# Reading a nanobody interface on a DUF4198 protein

The surface this nanobody covers is mostly loop: an acidic stretch that runs on through a glutamine and a proline to an arginine on a strand. It belongs to a DUF4198 domain-containing protein from an unclassified Acidovorax. All structures and outcomes here are model predictions, not experimental measurements.

Target sequence: MHALKYHKTIIQWGVIAKKELGQQFEIVALEADTPDAGQPMRVRVLFDGKPIAGIRLSLGEKGAPVTTAEDGTATVTPTAGINQLLAIRRVPVANDPRTTSMSWEYLLAFPAH

Starting nanobody: QVQLQESGGGLVQPGGSLRLSCAASGSISSNNDMGWYRQTPGNQRELVATIMSDGFIAYADSLKGRFTISRENAENTVYLQMNSLKPEDTAIYYCKYRENRYNGDAKRYWGQGTQVTVSS

Predicted structure:
């Protein structure tokens, strides 16, 4: 399996937290102020710069997954402190003797109150 | 400063309905989120519903279909319609106002709460 891994860490929230970095696989925050624990927070997932549906997102190692809507958006509910939001896209690969699948992983780390 | 006044709580039988109101006054920005939380003794406040400045609505998963949040455009007032009430909905319901400032540091205000009691 070939895997491409990306990450972004938000140190301090502000309008820069919403900036798209142009990575091939990307979670983009849709809010600029520090999120509150227990309140929903919106994100969008991009692939090749375009919103992508059906992507699983999980918050922390034990968080229940959510899936992006047709416009690439999803909501997650952070906990206090540092949160790690993971998105994974996996695609089967036919006709390649070296691998049976390709995956992209994106980790967004961010603080919440 | 923002002040919040909740109303509409009270005693209701199981299966009944209540409508909570929260009016915000003071220095109201156009870019705010409002919502409802509830708390039982010995527990943390939990989300019930929130409505964001752009109209996005989120509910606690366990409450979908029974509770509806809405907002009056001109009066900075948020409502919570609670239907099919159960004894486990008994709690103090708090209004929350979040002023989005887009500088990383939103301001947050809470009401004093209104008691909802569901009992036969």
């Amino acid at each position: 399996m070939h895997a491409l891994k990306y990450h972004k860490t938000i140190i301090q929230w502000g309008v820069i937290a919403k900036k798209e970095l142009g990575q091939q696989f990307e979670i983009v925050a849709l809010e600029a102020d520090t999120p509150d624990a227990g309140q929903p927070m919106r994100v969008r997932v991009l692939f090749d710069g375009k919103p992508i549906a059906g992507i699983r997102l999980s918050l922390g190692e034990k968080g229940a997954p959510v899936t992006t809507a047709e416009d690439g958006t999803a909501t997650v509910t952070p906990t206090a402190g540092i949160n790690q939001l993971l998105a994974i896209r996996r695609v089967p690969v036919a006709n390649d003797p070296r691998t049976t699948s390709m995956s992209w992983e994106y980790l967004l780390a961010f603080p919440a109150h | 400063q923002v002040q919040l006044q909740e109303s509409g709580g009270g005693l209701v039988q199981p299966g009944g309905s209540l409508r909570l109101s929260c009016a915000a006054s003071g220095s109201i920005s156009s870019n705010n989120d409002m919502g409802w939380y509830r708390q039982t003794p010995g527990n943390q406040r939990e989300l019930v519903a929130t409505i964001m400045s752009d109209g996005f609505i989120a509910y606690a998963d366990s409450l979908k279909g029974r509770f509806t949040i809405s907002r009056e455009n001109a009066e900075n007032t948020v409502y919570l319609q609670m239907n099919s009430l159960k004894p486990e909905d008994t709690a103090i319901y708090y209004c929350k106002y979040r002023e989005n400032r887009y500088n990383g540091d939103a301001k947050r205000y809470w009401g004093q709460g209104t008691q909802v009691t569901v009992s036969s």

Numbering runs sequentially along each chain, with no antibody scheme. Initially, the binder's CDR3 lies along target residues E31 to D36, while CDR2 covers target P40 and R42. Every swap is in the binder, and each variant is compared with the parent sequence, the best design so far.

## 1. R98E and R101Q

R98E with R101Q is predicted to be unfavorable for binding. In CDR3, R98 forms salt bridges with target E31 and D36, and R101's backbone bonds to target D33. The variant has no reliable pose. Removing positive charge and adding an acid beside an acidic loop plausibly causes repulsion. The parent stays.

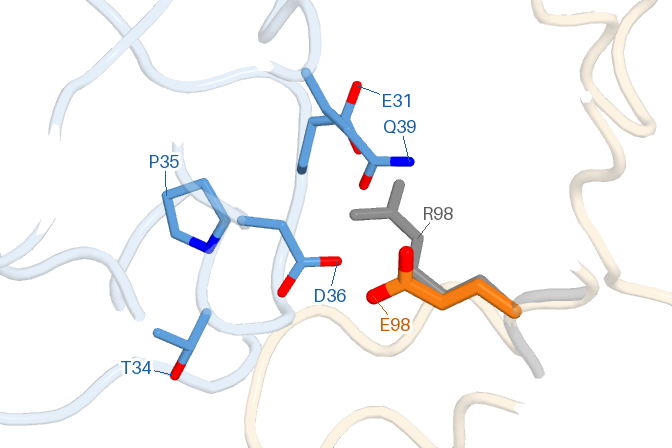
R98E overlaid on the parent's pose near target E31 and D36, with the old side chain gray, the new one orange and target residues blue. Dashes in these pictures mark polar contacts in a single prediction; the text follows the consensus of the predictions, so the two can differ.

## 2. R98Y, N100D and D105E

For R98Y, N100D and D105E together, the model expects binding to fall. Tyrosine cannot make R98's salt bridges, and N100D adds an acid where the parent grazes target D33, which D105's backbone also bonds. Charge may again matter, but the model cannot place this variant with confidence, and it is dropped.

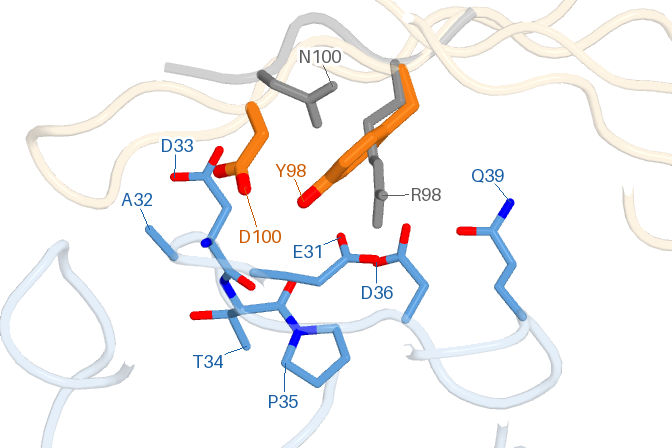
R98Y and N100D overlaid on the parent's pose near target E31, D33 and D36.

## 3. A58V and Y102G

The A58V and Y102G swaps enhance predicted affinity. In CDR2, the larger valine keeps alanine's contact with target P40 and reaches T75. In CDR3, glycine gives up tyrosine's packing on target A32 but retains the backbone bond to target D33. Either swap could be responsible, and both enter the parent sequence.

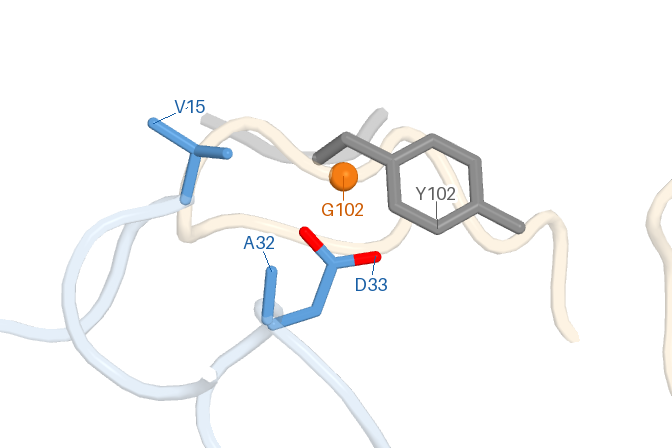
Y102G beside target V15, A32 and D33.

## 4. F56Y, G104I and D105L

It seems that F56Y, G104I and D105L, placed in the parent, are strongly unfavorable to modelled binding. F56 rests on target R42, while the backbones of G104 and D105 bond to target D33, and G104 also to T34. No dependable pose emerges. Isoleucine may not fit glycine's tight turn, though the swaps cannot be separated. None is kept.

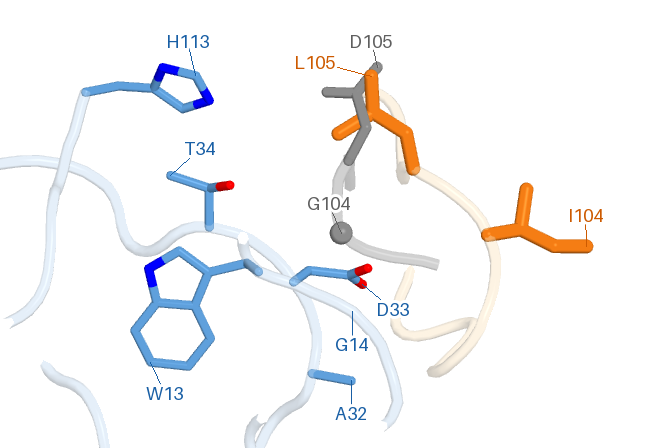
G104I and D105L overlaid on the parent's pose near target D33 and T34.

## 5. M52F

Introducing M52F into CDR2 raises predicted affinity. Methionine packs against target R42, whereas phenylalanine covers both R42 and P40, its flat ring probably suiting the proline. Elsewhere, binder R98 loses its salt bridge to target E31, and the binder's own D33 no longer sits close to that acid. F52 is carried forward.

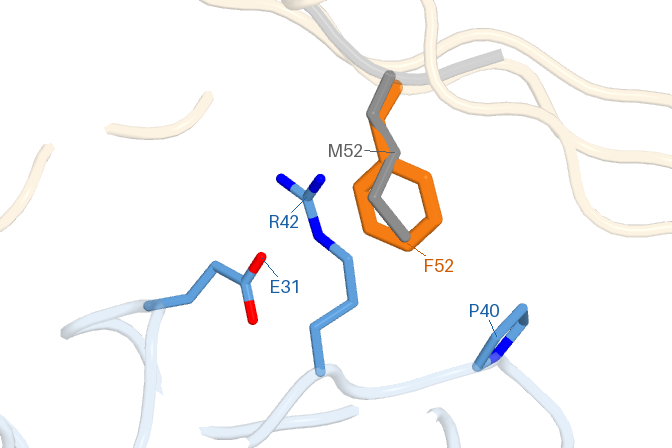
M52F beside target E31, P40 and R42.

## 6. A106P

A106P has a neutral predicted effect on binding. Proline leans on target D33 as alanine does, so this part of CDR3 appears to tolerate a stiffer backbone. Binder R98 picks up a salt bridge to target D36 without a clear benefit. The parent keeps alanine.

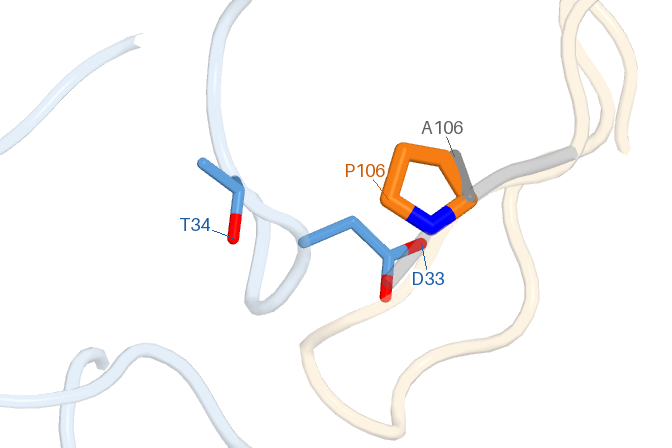
A106P beside target D33 and T34.

## 7. N103D and R108P

With N103D and R108P, the model expects weaker binding. Position 103 keeps its backbone bond to target D33 but now puts a like charge beside it. Proline forfeits R108's salt bridge to target D36 and its hydrogen bonds to T34 and H113. Both changes look costly, despite new contact between binder R98 and target Q39. Neither is adopted.

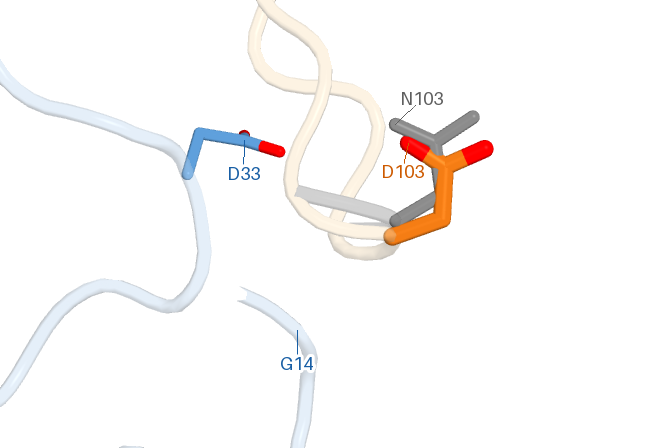
N103D beside target G14 and D33.

## 8. F56L and R108I

The F56L and R108I pair sharply reduces computed affinity. Leucine still lies against target R42. Isoleucine touches target D36 but loses arginine's salt bridge there, along with its bonds to T34 and H113. That lost polar pairing is the likelier cause, although F56L may contribute. The parent is unchanged.

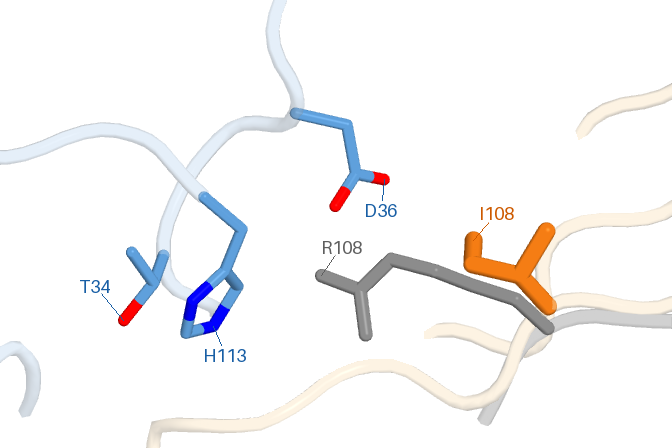
R108I beside target T34, D36 and H113.

## 9. N32S, T50F and A106P

N32S, T50F and A106P together appear favorable to modelled binding. Position 32, in CDR1, has no stable target contact before or after. P106 again rests on target D33, and binder R98 again pairs with D36. In CDR2, T50F extends packing from target P40 to Q39. The ring is a plausible contributor, but it is not tested alone here. All three join the parent.

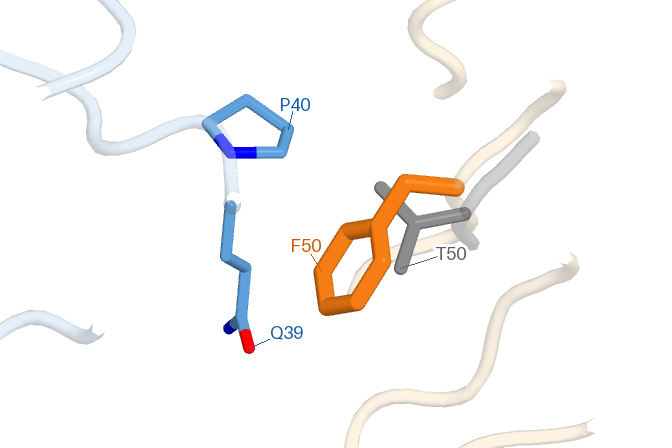
T50F beside target Q39 and P40.

## 10. N103Y

Putting N103Y into the binder lowers its predicted affinity. Tyrosine preserves the backbone bond to target D33 and gains nothing, so the contacts do not explain the decline. N103 stays.

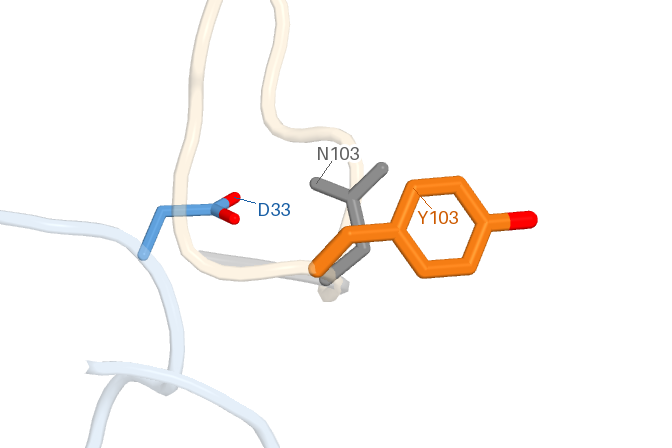
N103Y beside target D33.

## 11. N100L

The predicted effect of N100L is favorable for binding. Like asparagine, leucine only brushes target D33. The gains lie elsewhere: framework Y37 hydrogen-bonds to target Q39, and binder F52 extends to target E31 and M41. The swap may therefore act indirectly, by adjusting how the binder sits. L100 is kept.

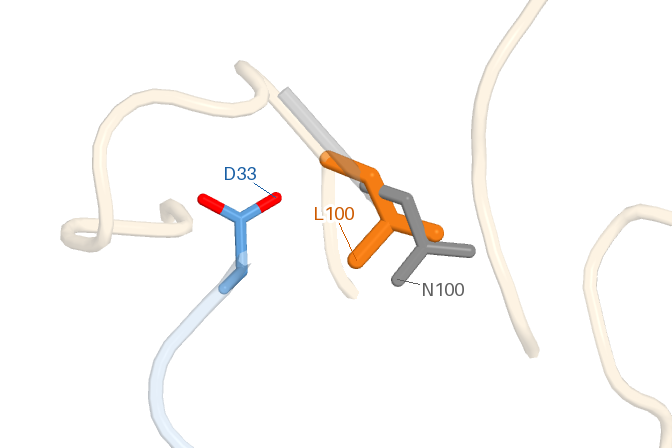
N100L beside target D33.

## 12. F52L, L100F and P106I

For F52L, L100F and P106I, the model expects binding to fall steeply. The variant removes the ring spanning target E31, P40, M41 and R42, and enlarges two CDR3 residues next to target D33. Its pose is too uncertain to tell lost packing from crowding. The parent stands.

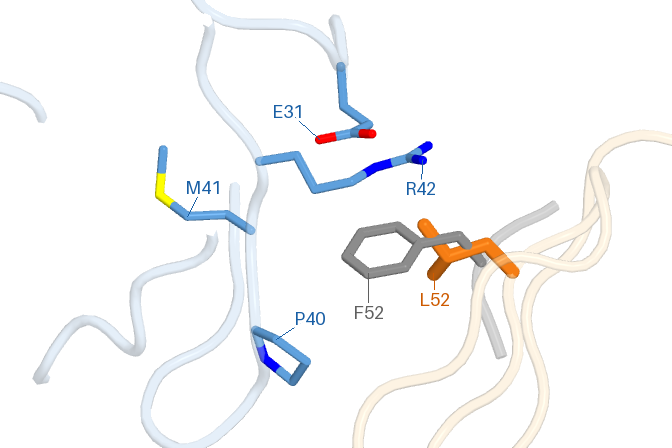
F52L overlaid on the parent's pose near target E31, P40, M41 and R42.

## 13. F50S

The F50S swap greatly reduces predicted affinity. Phenylalanine covers target Q39 and P40, while serine scarcely reaches P40. Binder F52 also loses target P40 and M41, and Y37 loses its bond to Q39. This single swap suggests that bulk at 50 supports the neighboring contacts too. F50 remains.

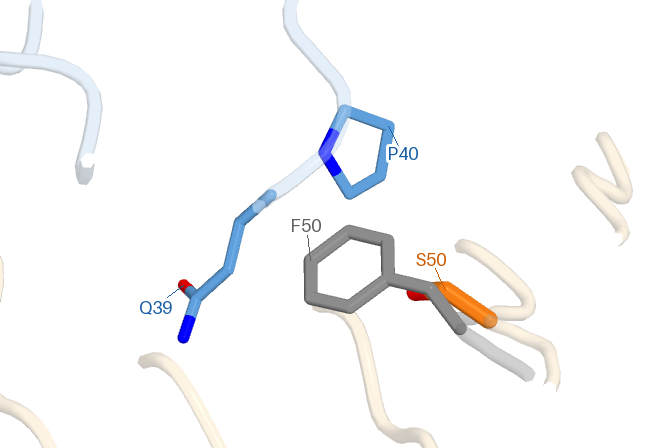
F50S beside target Q39 and P40.

## 14. F56Q

F56Q seems inconsequential for modelled binding. Glutamine trades the ring's packing on target R42 for a hydrogen bond, so this arginine apparently accepts either kind of partner. Binder F52 loses contact with target E31, and G102 loses a backbone bond to target V15, at no evident net cost. The parent retains F56.

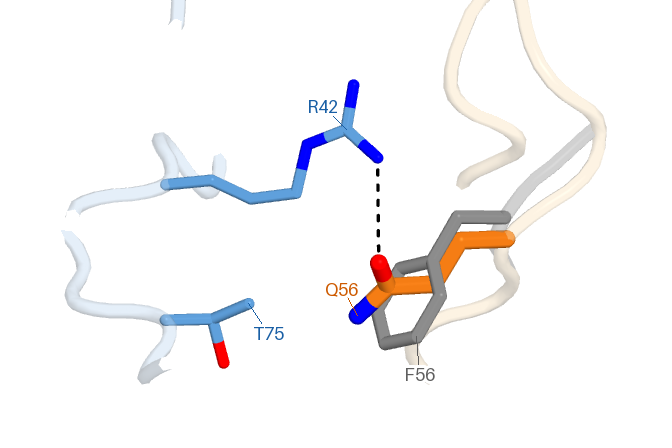
F56Q beside target R42 and T75.

## 15. F52Q, K96R and P106H

Introducing F52Q, K96R and P106H lowers predicted affinity drastically, leaving no trustworthy pose. Glutamine removes the ring over target P40, arginine replaces a lysine fitted between target D36 and Q39, and histidine adds bulk by target D33. Losing F52 is a plausible cause, though not an isolated one. The variant is set aside.

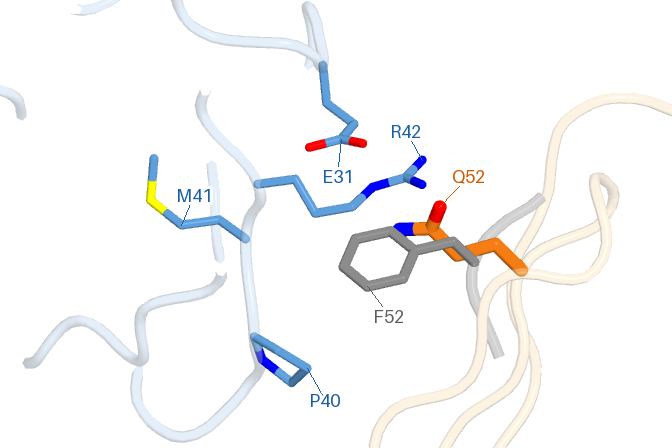
F52Q overlaid on the parent's pose near target E31, P40, M41 and R42.

## 16. R108E

R108E is predicted to be highly unfavorable for binding. Arginine pairs with target D36 and packs against H113, whereas the glutamate variant cannot be placed reliably. Reversing the charge probably turns attraction into repulsion, consistent with the declines in both variants that make this position uncharged. R108 is retained.

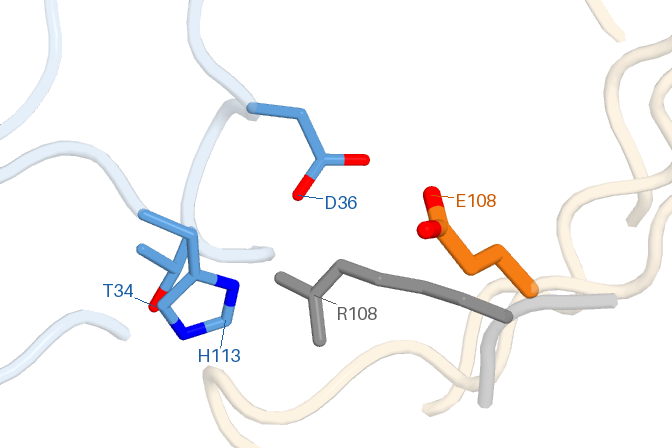
R108E overlaid on the parent's pose near target T34, D36 and H113.

## 17. G102A

For G102A, the model expects binding to hold. Alanine preserves glycine's backbone bonds to target V15 and D33, and binder L100 now packs on target D33. There seems to be room for a methyl group, but no advantage. The parent keeps glycine.

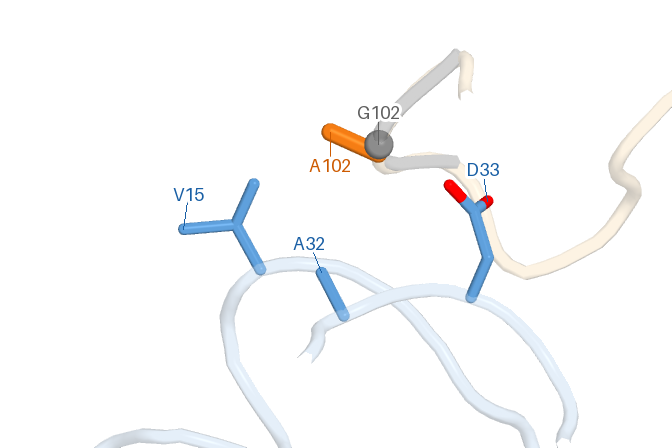
G102A beside target V15, A32 and D33.

## 18. N103P

The N103P swap reduces computed affinity. Proline packs against target G14, V15 and A32 but has no backbone NH to bond with target D33. Binder G102 and G104 also lose backbone bonds, which the new packing apparently cannot offset. Since tyrosine keeps the bond and also fares worse, asparagine may help shape the turn. N103 stays.

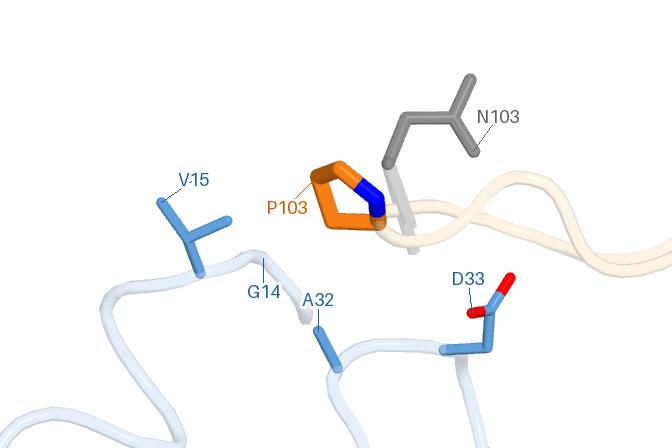
N103P beside target G14, V15, A32 and D33.

## What this target wants from a binder

The best design is variant 11, carrying N32S, T50F, M52F, A58V, N100L, Y102G and A106P. Its modelled interface is confident, and its predicted binding is far better than the starting nanobody's.

Final sequence: QVQLQESGGGLVQPGGSLRLSCAASGSISSNSDMGWYRQTPGNQRELVAFIFSDGFIVYADSLKGRFTISRENAENTVYLQMNSLKPEDTAIYYCKYRELRGNGDPKRYWGQGTQVTVSS

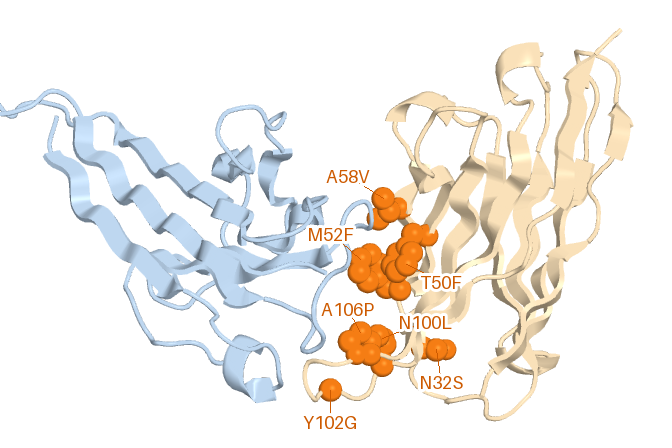
The final complex, with the target pale blue, the binder pale orange and side chains that differ from the start as orange spheres.

The predictions favor hydrophobic cover for target P40 and its neighbors: phenylalanines at binder positions 50 and 52, flanked by L47 and V58. Target R42 pairs with binder D54 and accepts either phenylalanine or glutamine at 56.

Around target D36, they favor positive side chains, with R108 the best supported and K96 and R98 changed only alongside other swaps. Target D33 is held by the backbone of binder residues 101 to 105. That turn does best with glycine or alanine at 102, asparagine at 103, leucine nearby at 100 and, on weaker evidence, glycine at 104.

The changes to avoid, according to the model, are new acids facing the acidic loop, loss of the rings over target P40, and swaps that break the turn's backbone hydrogen bonds.